Mutating a minibinder against a thioredoxin-like protein

The target is a eukaryotic thioredoxin-like protein. Its binding site spans a helix, the loop leading into it and the neighbouring surface, where exposed hydrophobic side chains lie among mostly acidic ones.

Target sequence: MSYMLPHLHNGWQVDQAILSEEDRVVVIRFGHDWDPACMKMDEVMYSIAEKVKNFAVIYLVDITEVPDFNKMYELYDPCTVMFFFRNKHIMIDLGTGNNNKINWPLEDKQEMIDIVETVYRGARKGRGLVVSPKDYSTKYRY

Starting binder, 76 residues: PSLFESDSELEEFYKIRLPSVFPPPERVRKAYEKIKNGTMSEEDKKYFKAFAKVYLKYKGDSNPELKELFEKVLEL

The predicted pose of the binder on its target:
């Protein structure tokens, strides 16, 4: 059984992936497969992909191979996860002050499932911003 | 728990996920300095060294500069 998540290799493929899903959240991990932060995030993404398949699809993007979005989405962190629904970027309030993305390796499988489901439920109702079921403002950076 | 409990798990993980884009030499050298200086977490070091082992096994002869750098990383 293959555990591979699909990669998108150019800006056109990213645009098409975001456009192609009428009823599912498009989850994109931007970064590098070889970066430890991405490896930790991808371990979670890999483990949940089947569980969320009815309401989400997960893609991986290398930000050197596909530089098209780097400035627009400020992809300067080692690992970035973003959500799209029906060709719209869906923001999520995580309590961190950055509603545009998850820019750290979130290592809890159930927390990620809950986030993706929350994005799905809100986006289906036409919301461009959802509130995360868990507050990450107490995450230590020191 | 981590996927990297053994060498065979490391190899299998990267064999099915071998990237098409590899780190440039300056990124490996920066990682080397972080490991040497103790500013890289033990978990990140484990993941980066896992990648280094797979690279050297499957792609090590393709780039002499990266080969030398990854060998130095694994010596730390």
């Amino acid at each position: 059984m293959s555990y591979m998540l699909p990669h998108l290799h150019n800006g056109w493929q990213v645009d098409q992936a975001i456009l192609s899903e009428e009823d599912r959240v498009v989850v994109i991990r931007f970064g590098h497969d070889w970066d430890p932060a991405c490896m930790k995030m991808d371990e979670v993404m890999y483990s949940i992909a089947e569980k969320v398949k009815n309401f989400a699809v997960i893609y991986l993007v290398d930000i050197t191979e596909v530089p098209d979005f780097n400035k627009m989405y400020e992809l300067y962190d080692p690992c970035t996860v973003m959500f799209f629904f029906r060709n719209k970027h869906i923001m999520i309030d995580l309590g961190t002050g950055n509603n545009n993305k998850i820019n750290w390796p979130l290592e809890d499988k159930q927390e990620m499932i809950d986030i993706v489901e929350t994005v799905y439920r809100g986006a289906r109702k036409g919301r461009g911003l959802v509130v995360s079921p868990k507050d990450y403002s107490t995450k230590y950076r020191y | 728990p981590s996927l990297f409990e053994s060498d065979s798990e490391l190899e299998e993980f990267y064999k099915i996920r071998l990237p098409s884009v590899f780190p440039p030499p300056e990124r490996v050298r920066k990682a080397y300095e972080k490991i040497k200086n103790g500013t890289m977490s033990e978990e990140d070091k484990k993941y980066f060294k896992a990648f280094a082992k797979v690279y050297l096994k499957y792609k090590g002869d393709s780039n002499p500069e990266l080969k030398e750098l990854f060998e130095k990383v694994l010596e730390l």

At the start, the binder's first helix meets target Asp33 and Met39, the following loop and second helix meet target Trp34, and the third helix lies across target Pro36 and Lys40. All structures and outcomes here are computed: a model's assessment of the predicted interface decides each comparison, with no experiment behind it. Each trial mutates the parent, meaning the best binder so far.

1. Pro1Lys with Leu3Tyr ranks lower than the parent. Both lie in the binder's N-terminal loop, where Pro1 has no steady contact and Leu3 rests on target Glu43 and hydrogen-bonds to it through the backbone. Tyrosine may be too bulky there, but the model cannot place the variant reliably, so the cause stays open.

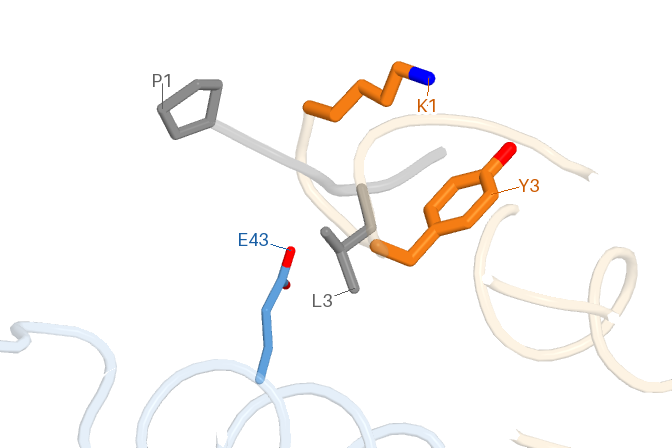
Leu3Tyr and Pro1Lys near target Glu43, with old side chains in gray, new ones in orange and target residues in blue. Only one of the repeated predictions is pictured each time, with dashes for its possible hydrogen bonds; a bond that most other predictions lack is treated as absent in the text.

2. Tyr14Met with Pro23Ala leaves predicted affinity about the same, and the parent stays. In the first helix, Met14 packs against target Met39 as tyrosine does, suggesting that a flexible hydrophobic chain can serve. In the loop, the smaller Ala23 only grazes target Trp34. Elsewhere, binder Val21 leaves target Asp62 and Glu65 while binder Ser20 reaches target His7, so gains and losses may cancel.

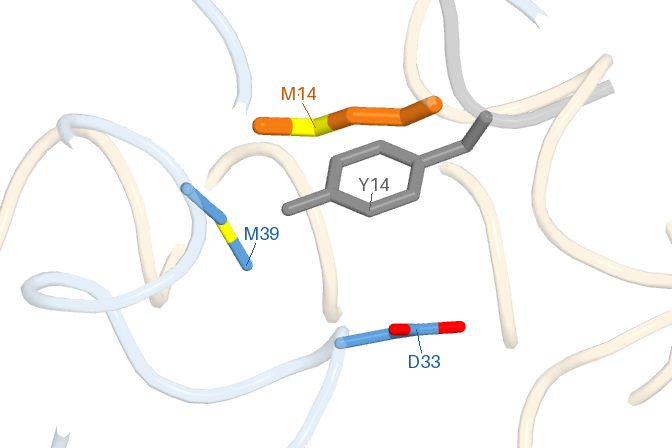
Tyr14Met with target Asp33 and Met39.

3. Tyr14His with Arg27Gln comes out behind in the prediction, with no dependable pose. Histidine offers target Met39 a smaller, more polar ring. Glutamine in the second helix cannot keep Arg27's salt bridge to target Asp35, and has less length to lay against target Trp34. Either change could contribute.

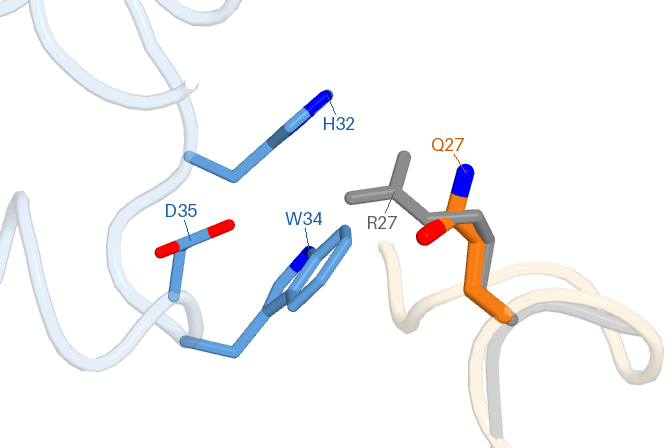
Arg27Gln overlaid on the parent's pose, with target His32, Trp34 and Asp35.

4. For Leu3Arg with Asp44Phe, the predicted effect is negative. Arginine might seem a good partner for target Glu43, but the variant's position on the target is uncertain. The parent's Asp44, in the third helix, packs on target Pro36 and forms a salt bridge with target Lys40, a charge pairing that phenylalanine cannot supply.

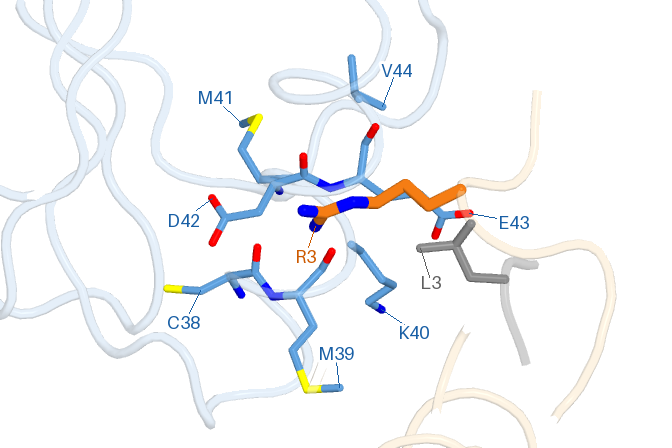
Leu3Arg overlaid on the parent's pose, beside the target stretch from Cys38 to Val44.

5. Predicted affinity decreases with Tyr14Arg and Phe48Trp, and no reliable pose emerges. Arginine would bring a charge beside hydrophobic target Met39, while tryptophan enlarges a third-helix ring that already sits against target Pro36. Poor chemical fit and crowding are both plausible.

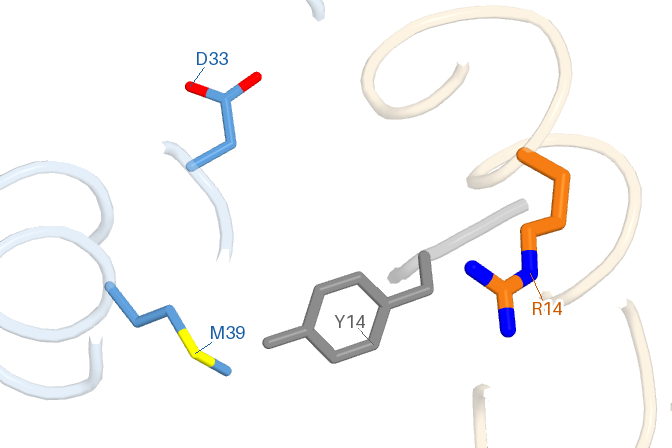
Tyr14Arg overlaid on the parent's pose, with target Asp33 and Met39.

6. Leu3Tyr with Tyr14Trp ranks lower. Both enlarge side chains already touching the target, at its Glu43 and Met39 respectively, and the model finds no convincing placement. Leu3Tyr has now appeared in two losing pairs, which makes it suspect without isolating it.

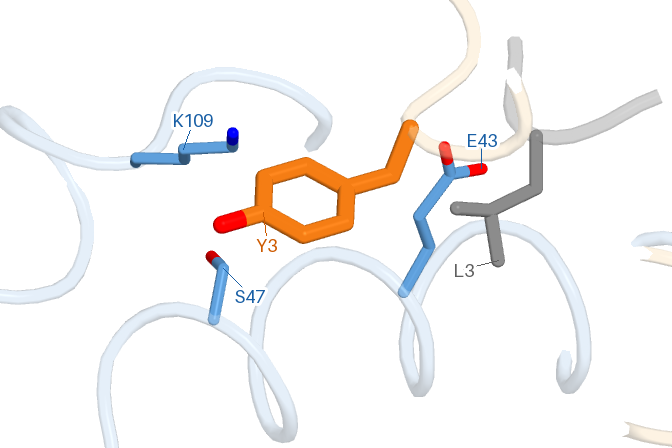
Leu3Tyr overlaid on the parent's pose, with target Glu43, Ser47 and Lys109.

7. Arg27Lys with Ala31Met comes out ahead in the prediction, and both mutations pass into the new parent. In the second helix, Lys27 still packs against target Trp34 but lacks the salt bridge to target Asp35. Met31 reaches target Pro36, where alanine has no steady contact, while binder Ile16 loses touch with target Tyr3. Added hydrophobic packing is an appealing explanation, though neither mutation is tested alone.

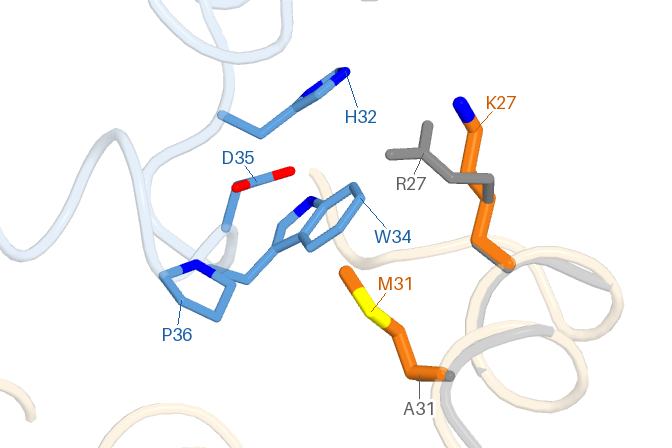
Arg27Lys and Ala31Met with target His32, Trp34, Asp35 and Pro36.

8. With Met31Glu and Asp44Ile, predicted affinity decreases sharply and the pose becomes unreliable. Glutamate puts a charge where methionine covers target Pro36, and isoleucine removes the acid that pairs with target Lys40. Each reverses the chemistry of an existing contact, which probably explains the drop.

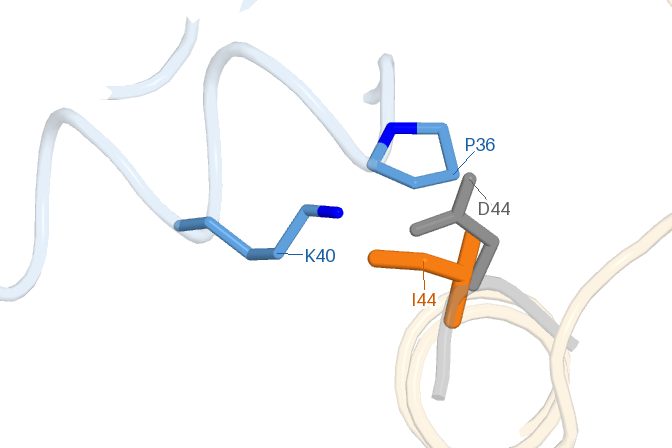
Asp44Ile overlaid on the parent's pose, with target Pro36 and Lys40.

9. Ser2Asp with Tyr14His ranks far lower, and the model cannot settle on a placement. In this parent, Ser2 hydrogen-bonds to target Glu43, which could repel an aspartate. Tyr14 both packs on target Met39 and hydrogen-bonds to the backbone of target Asp33, and the shorter histidine may be unable to do both.

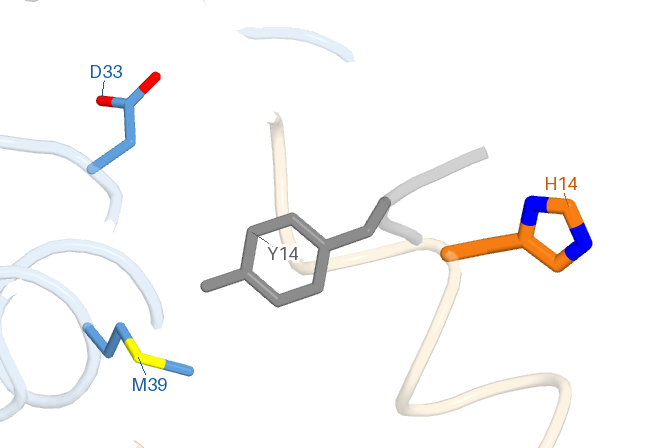
Tyr14His overlaid on the parent's pose, with target Asp33 and Met39.

10. Tyr14Asp with Arg17Tyr has a strongly negative predicted effect and yields no trustworthy pose. The parent's Arg17, in the first helix, forms a salt bridge with target Asp33, packs on target Met4 and Tyr46, and hydrogen-bonds to that tyrosine. The pair removes a positive charge and adds a negative one near target Asp33, a likely mismatch, while giving up the ring against target Met39.

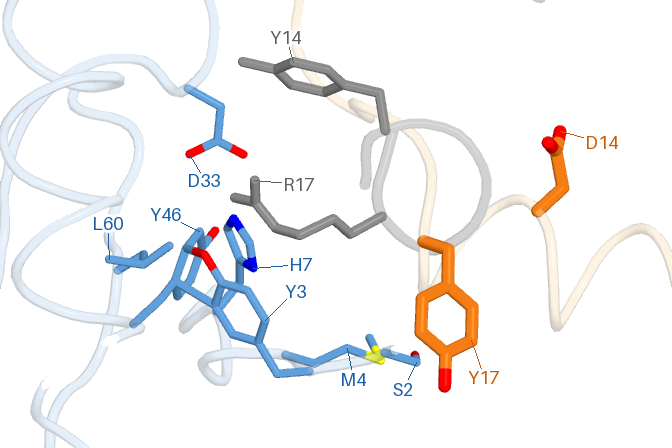
Arg17Tyr and Tyr14Asp overlaid on the parent's pose, with target residues including Met4, Asp33 and Tyr46.

11. Arg17Gln with Val21Phe comes out behind in the prediction. Gln17 keeps only the packing on target Met4, losing the links to target Asp33 and Tyr46. In the loop, Phe21 stays on target Asp62 and trades target Glu65 for Thr64. The neutral glutamine also avoids a like-charge approach to target Arg29, but that relief apparently does not offset the losses.

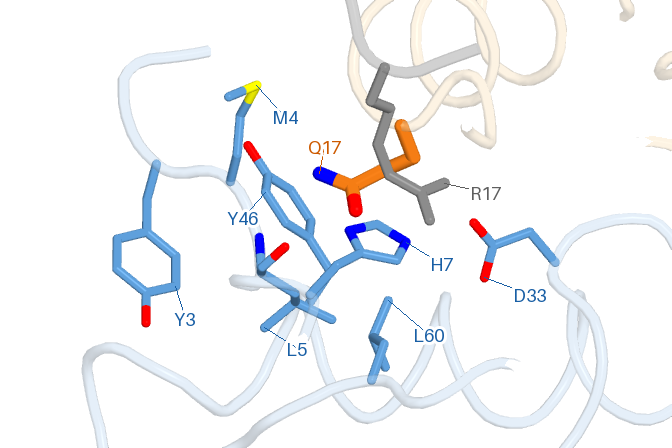
Arg17Gln with target residues including Met4, Asp33 and Tyr46.

12. Arg17Lys with Met31Ser ranks far lower, with no firmly predicted pose. Lysine keeps the charge suited to target Asp33 but lacks arginine's broad, hydrogen-bonding guanidinium group. Serine is small and polar, and probably cannot replace methionine against target Pro36.

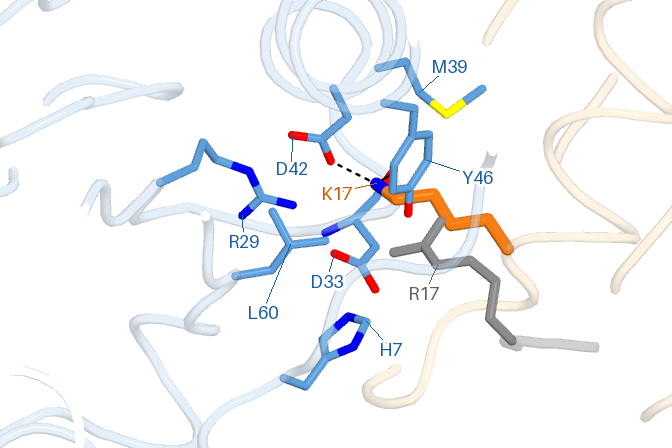
Arg17Lys with target residues including Arg29, Asp33, Asp42 and Tyr46.

13. Phe13Tyr with Pro23Val increases predicted affinity greatly, and both are carried into the new parent. The direct contacts explain little: Tyr13, in the first helix, keeps target Tyr46 but loses target Tyr3, and Val23 packs on target Trp34 as proline does. Nearby, binder Arg17 gains a hydrogen bond to the backbone of target Leu5 and no longer sits close to target Arg29. Binder Ser20 now packs on and hydrogen-bonds to target His7, while binder Val21 leaves target Asp62 and Glu65. The pair may let this helix and loop seat better, but the credit cannot be divided.

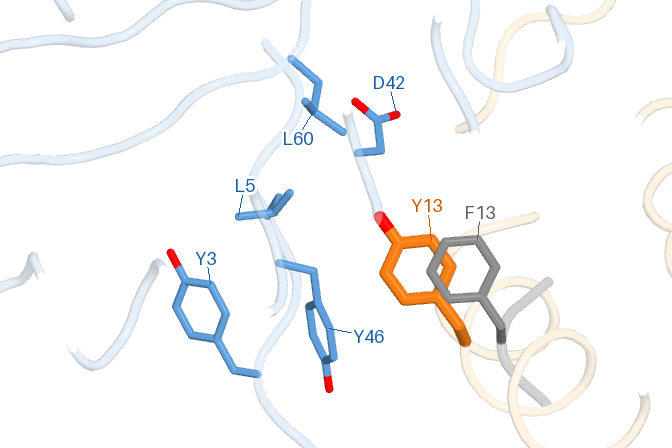
Phe13Tyr with target Tyr3, Leu5, Asp42, Tyr46 and Leu60.

14. The predicted effect of Arg17Lys with Phe22Lys is strongly negative. Lys17 keeps the salt bridge to target Asp33 but loses arginine's contacts with target Met4, Leu5 and His7, suggesting that charge alone is insufficient. In the loop, Lys22 retains phenylalanine's backbone hydrogen bond to target Trp34 and its packing on target Asp62, Thr64 and Glu65. Binder Ser2 and Phe4 also lose contacts with target Glu43.

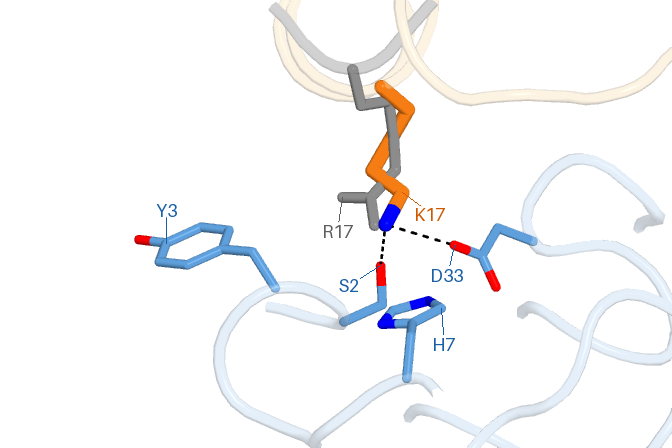
Arg17Lys with target Ser2, Tyr3, His7 and Asp33, the old binder overlaid on the new pose.

15. Ile16Lys with Phe22Lys falls far behind in the prediction. Ile16, in the first helix, packs on target Met4, whereas lysine only brushes target Ser2. Lys22 again keeps phenylalanine's partners but forms no salt bridge with the acids among them, and binder Ser20 loses its packing on target His7. Both mutations exchange a hydrophobic side chain for a charge that seems to go unused.

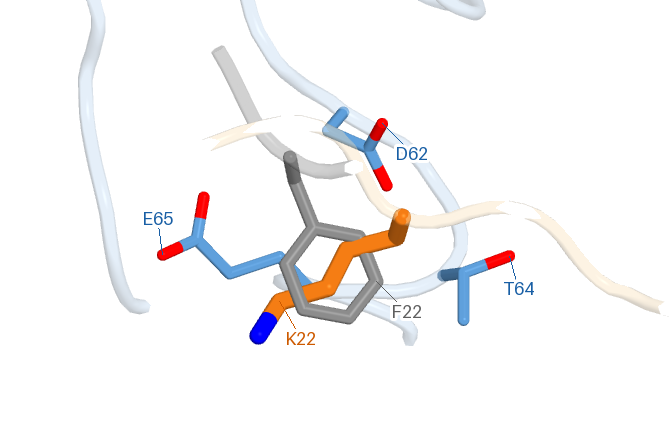
Phe22Lys with target Asp62, Thr64 and Glu65.

16. Predicted affinity decreases steeply for Glu11Gln with Phe22Lys. Neither residue at position 11, in the first helix, makes steady contact, so suspicion falls on Lys22, which here loses target Thor64's place among its packing partners. The contacts of binder Tyr13 with target Tyr46 and the hydrogen bond of binder Ser20 to target His7 also go. A flat ring may support this loop better than a flexible chain, although an indirect effect of Gln11 remains possible.

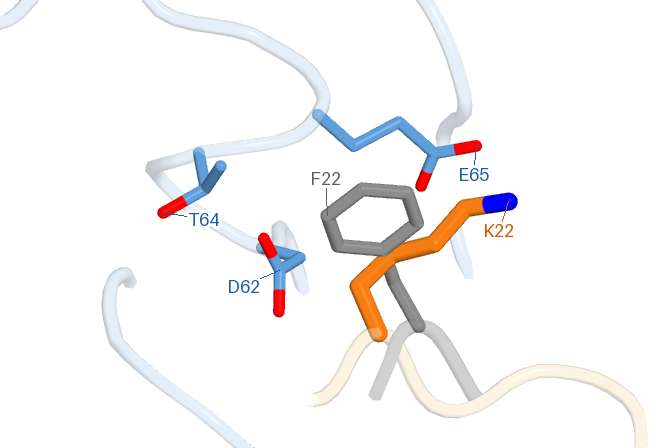
Phe22Lys beside target Asp62, Thr64 and Glu65.

17. Glu11Gln with Arg17Lys ranks far lower. Gln11 again stays clear of the interface. Lys17 merely packs on target Asp33, without the salt bridge or arginine's contacts with target Met4, Leu5 and His7, and the bond from binder Ser20 to target His7 disappears. This points toward a need for arginine, with the same caveat about Gln11.

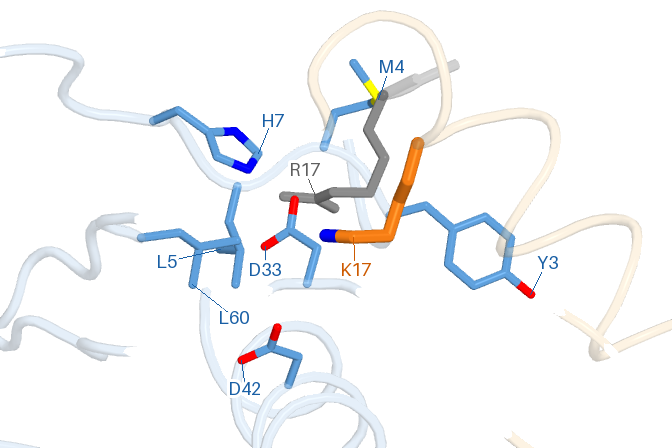
Arg17Lys with target residues including Met4, Leu5, His7 and Asp33.

18. Glu43Tyr with Asp44Thr comes out far behind in the prediction. In the parent, both of these third-helix acids form salt bridges with target Lys40, although binder Glu43 also lies near the like-charged target Glu107. The variant adopts a different pose, with Tyr43 against target Asp35 and Pro78, and Thr44 against target Trp34. The acids probably help fix the binder's orientation.

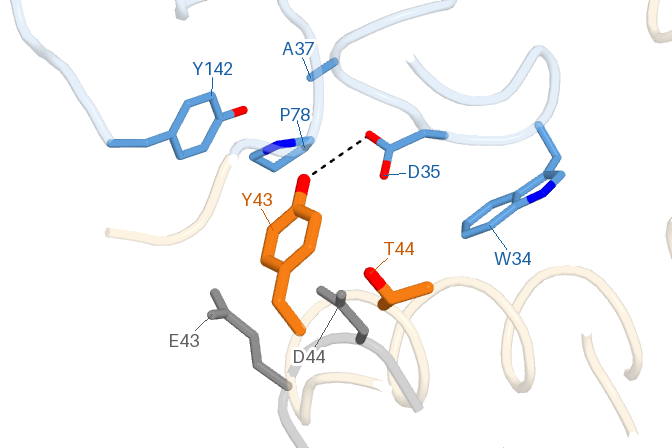
Glu43Tyr and Asp44Thr with target residues including Trp34, Asp35 and Pro78, the old binder overlaid on the new pose.

19. Phe4Leu with Met31Val has a large negative predicted effect. In the N-terminal loop, Phe4 packs on target Glu43 and makes a backbone hydrogen bond to it, while leucine holds neither contact. The shorter Val31 keeps target Trp34 but no longer reaches target Pro36. Hydrogen bonds to target Leu5 and His7 are lost too. Both replacements are hydrophobic, so size and shape seem to matter.

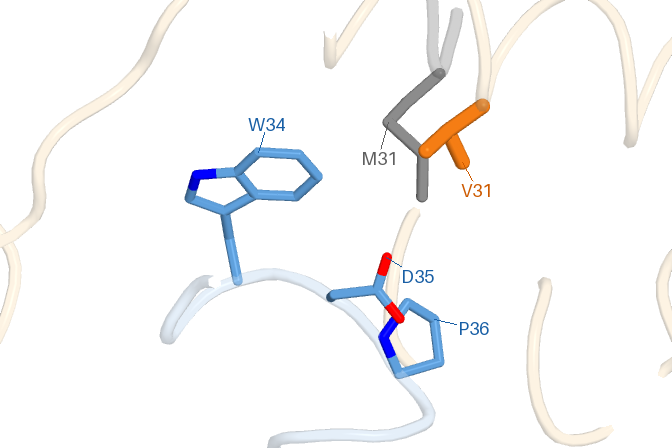
Met31Val with target Trp34, Asp35 and Pro36.

The best design overall is the parent from trial 13, carrying Phe13Tyr, Pro23Val, Arg27Lys and Ala31Met. It ranks far higher than the start, and its interface is predicted with confidence.

Final binder: PSLFESDSELEEYYKIRLPSVFVPPEKVRKMYEKIKNGTMSEEDKKYFKAFAKVYLKYKGDSNPELKELFEKVLEL

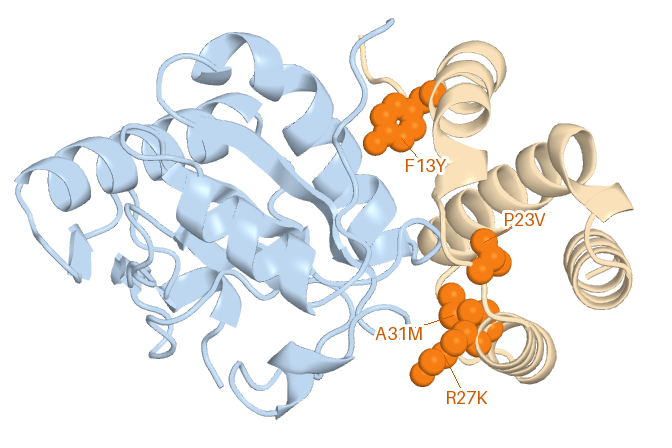
The whole final complex, with the target in pale blue, the binder in pale orange and side chains that differ from the start as orange spheres.

The predictions favor a binder that covers target Trp34, Pro36 and Met39 with hydrophobic surface. Binder Val23, Pro24, Lys27, Met31, Tyr47, Phe48 and Phe51 provide it, with a long nonpolar chain apparently best at position 31. Position 14 accepts tyrosine or methionine against target Met39. Along the first helix and its loop, the favored arrangement has Tyr13 on target Tyr46, Ile16 on target Met4, Ser20 bonded to target His7 and Phe22 across target Asp62, Thr64 and Glu65.

The predictions also favor specific polar anchors: arginine at binder position 17 to link target Asp33 with the target's N-terminal segment, acids at binder positions 43 and 44 for target Lys40, and binder Ser2, Leu3 and Phe4 against target Glu43. Because every trial pairs two mutations, these preferences are inferences. They argue against replacing Arg17, even with lysine, removing the acids facing target Lys40, shortening Met31, or putting charges in place of the packing side chains at binder positions 14, 16, 22 and 31.